# Swaps in a nanobody modelled against a GntR family regulator

The target is a GntR family transcriptional regulator from Bacillota.

Target sequence: MLFIDYHSRVPIYEQIKEQVIMLINTGVFKPGDRLPSIRNLSNELNINVNTIKRAFSELEHDGITFSAQGRGVFVSENPIGNKKVKSSALEGAKSILSSCKAKGVSKDEVVSLIDDIYSEDNSND

Starting nanobody, numbered sequentially along the chain: QLQLVESGGGLVQAGGSMRLSCAASRNVPIAAMGWHRQAPGKQRELVAKIVMGMTDYADSVKGRFTISRDNTKNTVYLQMNSLKVEDTAVYYCAAVLASTGQTYWGQGTQVTVSS

Predicted complex (target, then binder):
């Protein structure tokens, strides 16, 4: 189930997009996988249909998903190679890391954390 | 930090049924849950997964196994019907944390199907 933080400054539709992208980048969503319908996701999350519709429309515009008329919305064949997605992810990481530096976290501590993160086995298949 | 507790494995005769369950140790948002299995001398394979409410199954278990999830308890179930000797394996629960995308694994539960 997606996590929506109603107290975040990030708009709900953007939170939905970010979590779909995260599931794709981790390999949990694979190319050709079907996303839930807008109506089903709206019911499960108790979120306005138009908010989910906006998130799905923007995912499609960015080439992350595609629609097959009458069959639903699917993960595109090469969504991870999207340069815009990678740039946005790196900007977010930079913001968080700048905060860590301001709080006294050393470069070596950050590198150790990075090694831990990238050494972990993500769910594939 | 997140722990997955599996239960329900054991010995069962071919043609029988068994239900596995797996509960997360904390009530945190989980984006995906699933089951993998590993038979002796084989590679671990996906059995079934739920991602954002969408289910998917390995071809070898379609029509016999059913995955379901109770989001209020962060618990996933695998109902295994019409069991075959070939289904004998260690079954592992997996969960993907919604906030980070990190995957957590259970310790596994043995399922043995005797003829």
């Amino acid at each position: 189930m997606l996590f929506i933080d109603y107290h975040s400054r990030v708009p709900i539709y953007e939170q939905i997009k970010e979590q779909v992208i995260m599931l794709i980048n981790t390999g949990v969503f694979k190319p050709g996988d079907r996303l839930p319908s807008i109506r089903n996701l709206s019911n499960e999350l108790n979120i306005n249909v138009n908010t989910i519709k906006r998130a799905f429309s923007e995912l499609e515009h960015d080439g992350i998903t595609f629609s097959a008329q009458g069959r639903g919305v699917f993960v595109s064949e090469n969504p991870i190679g999207n340069k815009k997605v990678k740039s946005s992810a790196l900007e977010g990481a930079k913001s968080i890391l700048s905060s860590c530096k301001a709080k006294g976290v050393s470069k070596d501590e950050v590198v150790s954390l990075i090694d831990d993160i990238y050494s972990e086995d993500n769910s594939n298949d | 930090q997140l722990q997955l507790v599996e239960s329900g494995g054991g010995l069962v005769q071919a043609g029988g049924s068994m239900r596995l369950s797996c509960a997360a140790s904390r009530n945190v948002p989980i984006a995906a849950m699933g089951w993998h299995r590993q038979a002796p001398g084989k590679q671990r394979e996906l059995v079934a997964k739920i991602v954002m409410g969408m289910t998917d199954y390995a071809d070898s278990v379609k029509g016999r196994f059913t995955i379901s999830r109770d989001n209020t308890k962060n618990t996933v179930y695998l109902q295994m019907n019409s069991l075959k000797v070939e289904d004998t394996a260690v079954y592992y629960c997996a969960a993907v944390l919604a906030s980070t995308g990190q995957t957590y694994w259970g310790q596994g539960t043995q399922v043995t199907v005797s003829s």

Every structure described here, and every gain, loss or lack of change, is a computational estimate rather than a measurement.

## P29→L/I30→N/A31→R

The first candidate makes three CDR1 swaps, P29→L/I30→N/A31→R, and is a far poorer predicted binder than the starting design. In the starting nanobody, P29 rests against target F3, I30 and A31 form backbone-to-backbone hydrogen bonds with target M1, and A31 also contacts target L23. The variant cannot be placed reliably on the target. A long, charged arginine plausibly suits the nonpolar site of A31 badly, but the swaps are not tested separately.

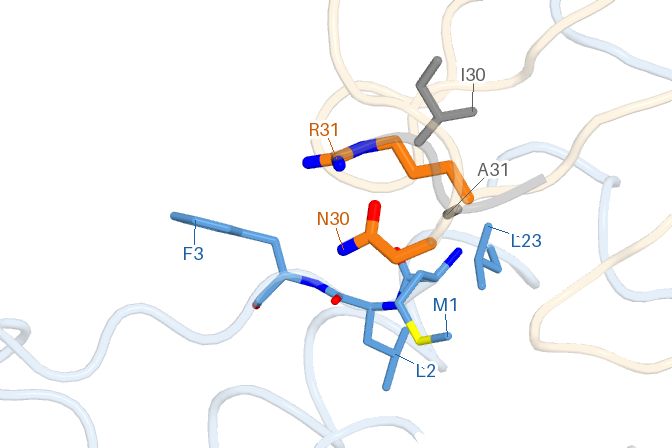
I30→N and A31→R laid onto the starting pose near target M1, F3 and L23, with old side chains in gray, new ones in orange and target residues in blue. The close-ups each come from a single predicted structure, whose polar contacts are dashed; the text goes by what most predictions agree on, which may be fewer bonds.

## P29→R

The single CDR1 swap P29→R is predicted to impair binding relative to the starting design. Arginine lies against target F3 just as proline does, so the contacts do not explain the loss. One possibility is that the rigid proline ring helps hold the neighbouring backbone in position to pair with target M1.

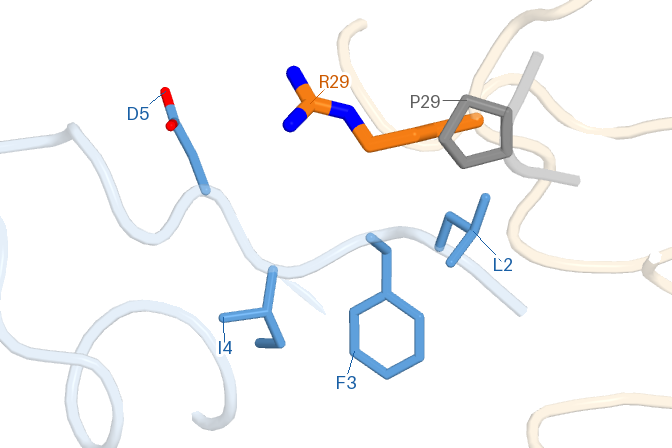
P29→R beside target L2, F3, I4 and D5.

## K49→Y

With K49→Y in CDR2, computed binding goes down sharply from that of the starting design. The lysine donates a hydrogen bond to the backbone of target V28 and forms a salt bridge with target D33. The tyrosine variant has no dependable binding geometry. A neutral ring cannot form the salt bridge, and its bulk may fit poorly where a slender, flexible side chain reaches the target backbone.

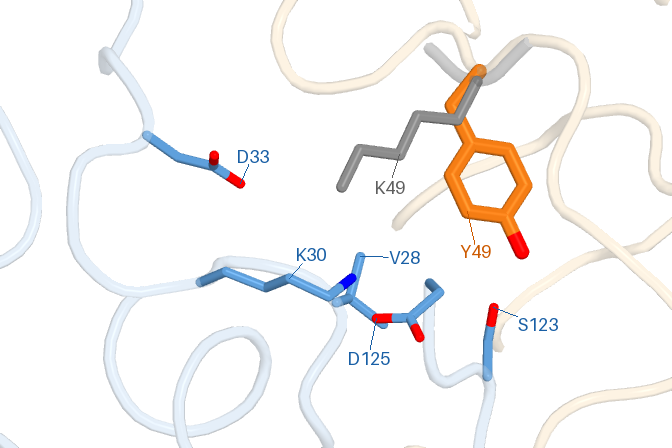
K49→Y laid onto the starting pose near target V28, K30 and D33.

## P29→E/I30→W/G101→H

The candidate carrying P29→E/I30→W/G101→H scores far below the starting design. Before the swaps, CDR1 residues P29 and I30 engage target F3 and M1, while G101 in CDR3 only grazes target M22, T26 and N122. The new complex is too uncertain to interpret. Losing proline or glycine can alter loop shape, and tryptophan adds considerable bulk, so any of the three could contribute.

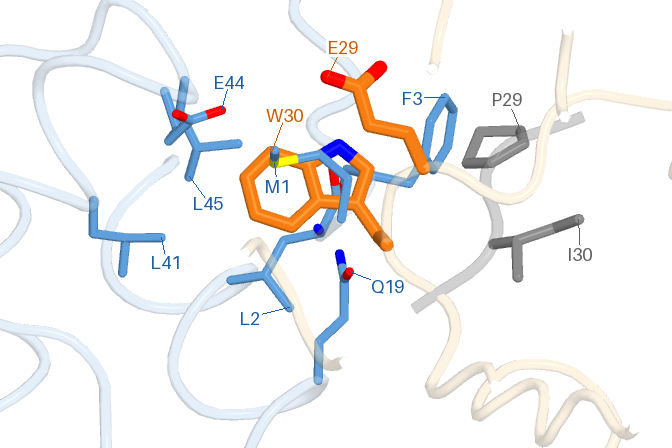
I30→W and P29→E laid onto the starting pose, with target residues including M1, L2 and F3.

## I30→L/M52→L/L97→S

One swap in each CDR, I30→L/M52→L/L97→S, leaves computed binding about level, and the starting design remains the best design so far. Binder L30 keeps the backbone hydrogen bond with target M1, and S97 brushes target M22 as leucine does.

Binder M52 occupies a hydrophobic patch formed by target L2, V20, L23, F29, P36 and L41. The shorter leucine keeps much of this contact and adds target M1, but no longer reaches V20 or L41. Elsewhere, binder A31 loses its hydrogen bond with target M1, and binder M54 loses contact with target L35. The contacts leave unexplained why these losses carry no net cost.

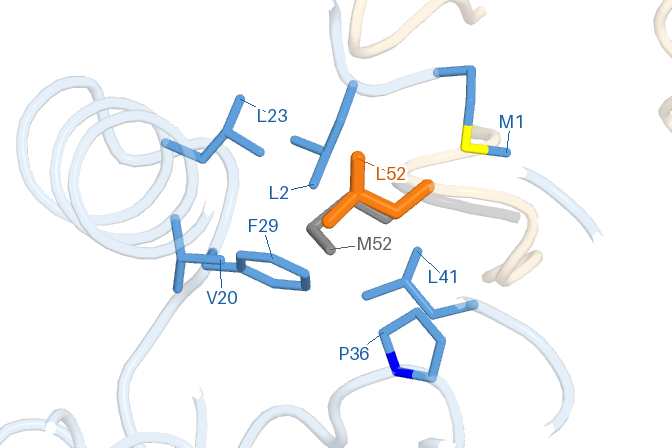
M52→L among target M1, L2, V20, L23, F29, P36 and L41.

## A32→I

A32→I, in CDR1, underperforms the starting design in silico by a wide margin. The alanine makes only marginal contact with target V28, and the variant yields no trustworthy complex. Since there is little direct contact to lose, a reasonable inference is that the larger, branched side chain crowds its surroundings or distorts the loop.

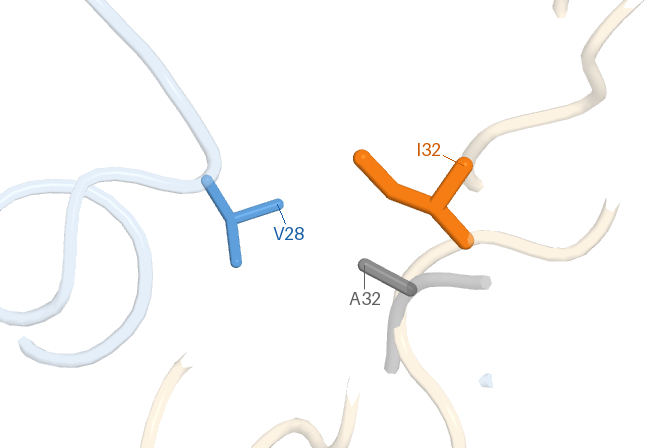
A32→I next to target V28.

## P29→G/I30→V/A32→V

Changing CDR1 by P29→G/I30→V/A32→V gives a poorer predicted binder than the starting design. Its position on the target is uncertain, so the fate of the original contacts with target F3, M1 and V28 is unknown. Glycine may loosen the loop, and valine adds branching at position 32 much as isoleucine does, though neither effect is isolated here.

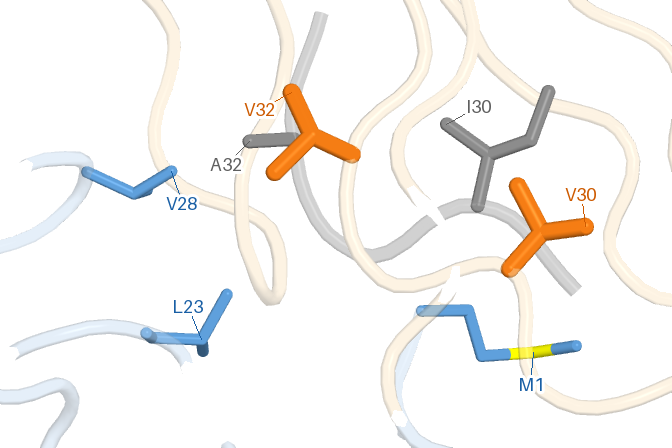
A32→V and I30→V with target M1, L23 and V28.

## A32→V/M52→L/T103→L

A32→V/M52→L/T103→L is predicted to impair binding severely compared with the starting design. Of the original residues, M52 is well embedded in the hydrophobic patch, whereas A32 skims target V28 and T103, in CDR3, skims target N122 and S123. No reliable arrangement emerges for the variant. Leucine at 52 is tolerated in an earlier combination, so suspicion falls on the enlargement of A32, without excluding T103→L.

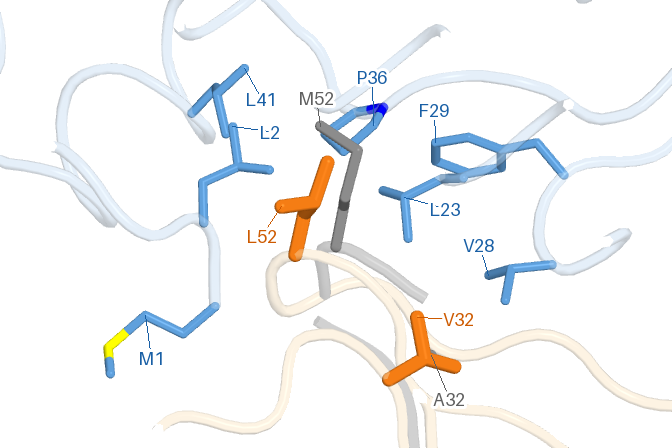
M52→L and A32→V with target residues including L2, L23, V28 and F29.

## K49→R/V51→L/V96→Y

Computed binding falls far below that of the starting design with K49→R/V51→L/V96→Y. All three original residues converge on target V28: K49 bonds to its backbone, V51 in CDR2 lies against it and target F29, and V96 meets it from CDR3. The variant's contacts cannot be assigned with confidence. Arginine preserves the positive charge, but every swap adds volume, which suggests overcrowding around V28.

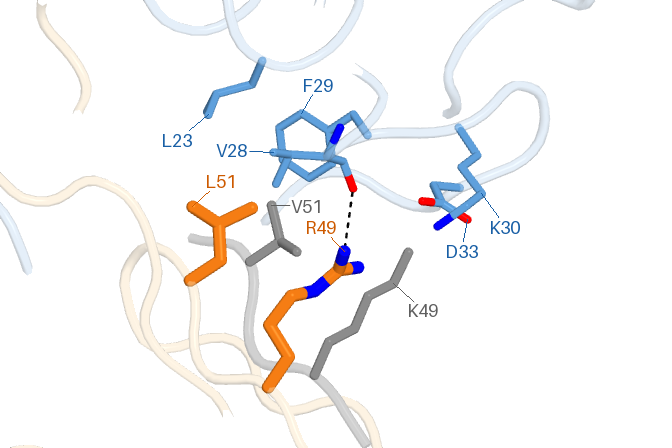
K49→R and V51→L near target L23, V28, F29, K30 and D33.

## M52→V

On its own, the CDR2 swap M52→V scores below the starting design. Methionine's long, flexible side chain spans the target's hydrophobic patch, including V20 and L41, while the valine variant has no well-defined placement. Valine is also nonpolar, so the loss probably reflects its short reach or its branching close to the backbone.

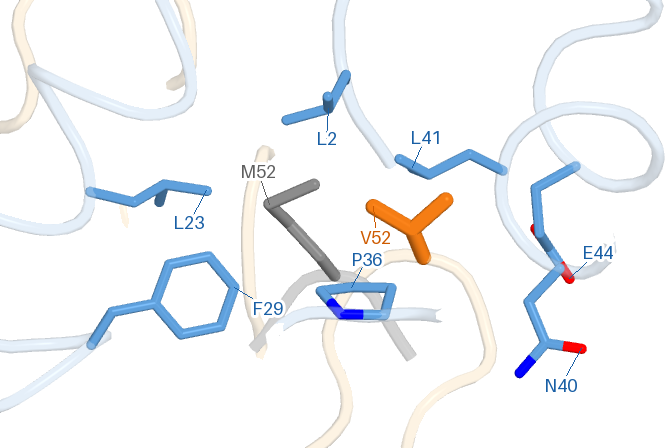
M52→V with target residues including L2, L23, F29, P36 and L41.

## K49→Q/A98→S/S99→L

The candidate with K49→Q/A98→S/S99→L outperforms the starting design in silico and becomes the best design so far. In CDR3, A98 has only glancing contacts with target M1, F3, Q19 and M22, whereas S98 hydrogen-bonds to the backbone of M1. Binder S99 has no steady partner, whereas L99 settles against the aromatic ring of target F3.

In CDR2, Q49 retains the hydrogen bond to target V28 but gives up the salt bridge with target D33. Binder D56 gains a salt bridge with target K30, and binder V96 loses its close contact with target V28. A firmer hold on the target's N-terminus is a plausible source of the gain, although no single swap can be credited. All three are carried forward.

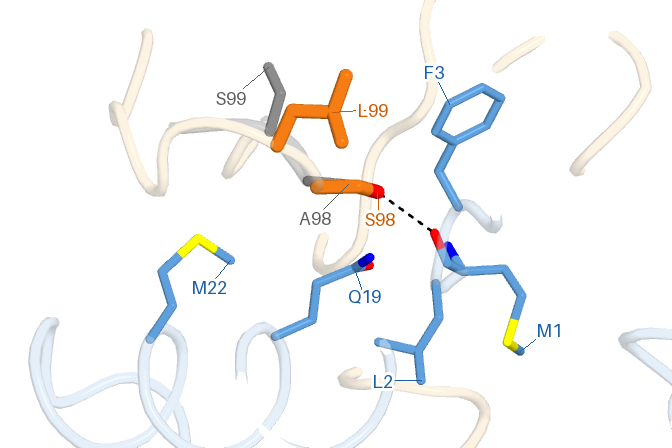
A98→S and S99→L with target M1, L2, F3, Q19 and M22.

## V96→T

Adding V96→T in CDR3 is predicted to improve binding over the best design so far, and the swap is kept. In this background the valine only brushes target L23 and V28, while threonine restores close contact with V28. The two side chains are similar in size, with a hydroxyl replacing a methyl group. No new hydrogen bond to the target appears, so the benefit may come from a subtle adjustment of fit.

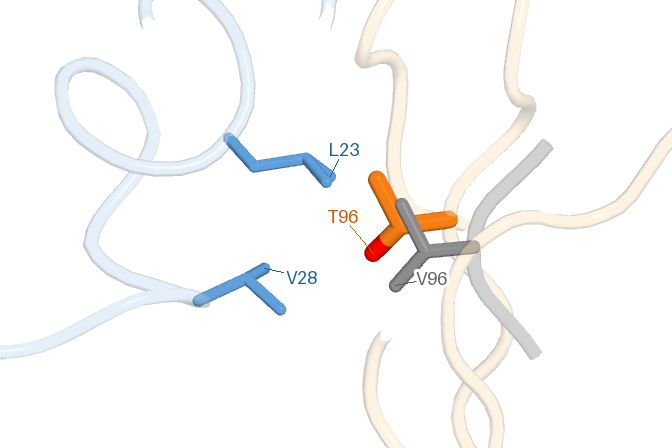
V96→T beside target L23 and V28.

## A31→F/L97→M/Y104→S

A31→F/L97→M/Y104→S produces a much poorer predicted binder than the best design so far. Beforehand, A31 in CDR1 sits against target L23; in CDR3, L97 grazes target M22 and Y104 has no consistent target contact. The modelling does not settle on a complex for the variant. Phenylalanine may be too large for position 31, consistent with the earlier candidate bearing arginine there, but the CDR3 swaps could also disturb their own loop.

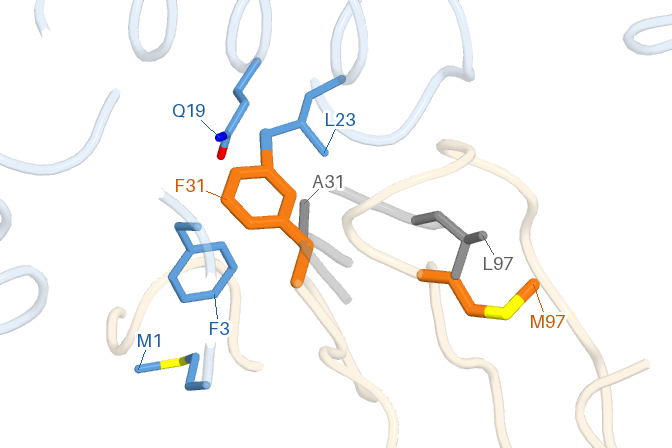
A31→F and L97→M with target M1, F3, Q19 and L23.

## Q49→K/L97→S/Q102→R

With Q49→K/L97→S/Q102→R, computed binding goes up, and this candidate takes over as the best design so far. The restored CDR2 lysine keeps the hydrogen bond to target V28 and recovers the salt bridge with target D33, while the bridge between binder D56 and target K30 disappears. The CDR3 swaps stay peripheral: position 97 still skims target M22, and position 102 trades a faint contact with target D121 for one with S123. The recovered charge pair is the most visible explanation, but its contribution is not isolated.

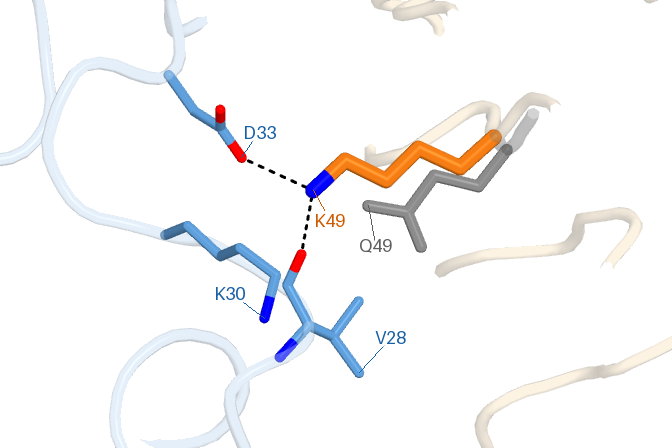
Q49→K with target V28, K30 and D33.

## I30→Y

The CDR1 swap I30→Y scores about the same as the best design so far and is not adopted. Tyrosine preserves the hydrogen bond with target M1, although binder P29 loses its contact with target F3. Because position 30 bonds through its backbone, the identity of its side chain may matter relatively little.

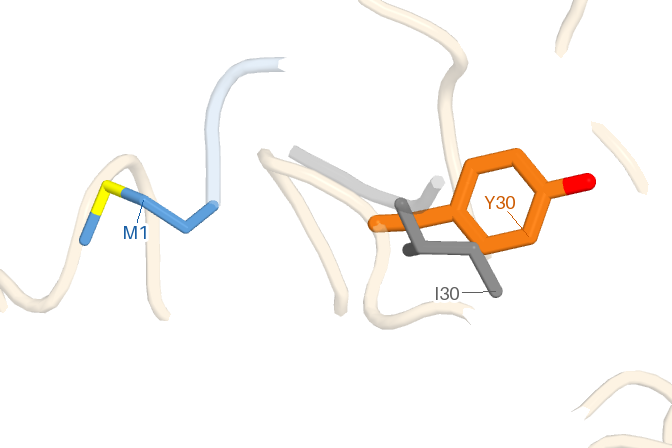
I30→Y next to target M1.

## S97→T/S98→M/R102→F

The CDR3 combination S97→T/S98→M/R102→F greatly underperforms the best design so far in silico. Binder S97 and R102 lie at the fringe of the interface, near target M22 and S123 respectively, but S98 hydrogen-bonds to the backbone of target M1. The variant cannot be positioned with any certainty. Methionine lacks serine's hydroxyl and needs more room, making S98→M a likely but unproven cause.

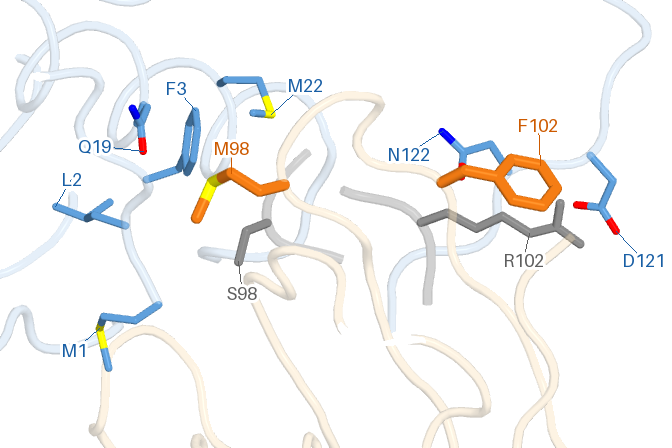
S98→M and R102→F with target residues including M1, F3, M22, D121 and N122.

## The final design and what the target favors

The best design overall is the candidate produced by Q49→K/L97→S/Q102→R. With position 49 back to lysine, it differs from the start by V96→T/L97→S/A98→S/S99→L/Q102→R, all in CDR3. It is a far better predicted binder than the starting nanobody, and its interface is modelled with moderate confidence.

Final sequence: QLQLVESGGGLVQAGGSMRLSCAASRNVPIAAMGWHRQAPGKQRELVAKIVMGMTDYADSVKGRFTISRDNTKNTVYLQMNSLKVEDTAVYYCAATSSLTGRTYWGQGTQVTVSS

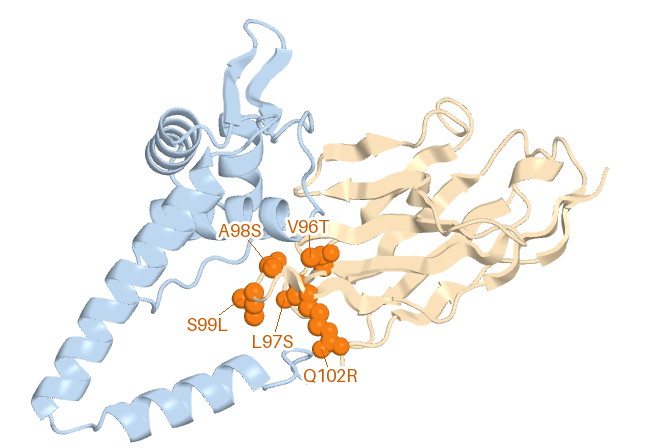
The final complex, with the target in pale blue, the binder in pale orange and side chains that differ from the start as orange spheres.

The predictions favor a binder that covers the target's hydrophobic patch with CDR2. A long nonpolar side chain suits position 52, where methionine reaches target L2, V20, L23, F29, P36 and L41. It is flanked by V51 on target V28 and F29, and by M54 on target R34, L35 and P36. Position 49 favors a slender hydrogen-bond donor for the backbone of target V28: glutamine serves, and lysine also pairs with target D33. Binder D56 remains near the like-charged D33, with no replacement tested.

At the target's N-terminus, the favored design places P29 and the nonpolar L99 against F3, and bonds to the M1 backbone through the backbone of I30 and the small, polar S98. At binder position 96, threonine is preferred to valine beside target V28.

The predictions argue against tyrosine at binder position 49, valine at 52, arginine at 29 and isoleucine at 32, each unfavorable on its own. Larger residues at 31, 51, 96 and 98 also look risky, though that evidence comes only from combined swaps. Every candidate that replaces P29, A31 or A32 scores lower, so the predictions favor keeping the proline and both small alanines of CDR1.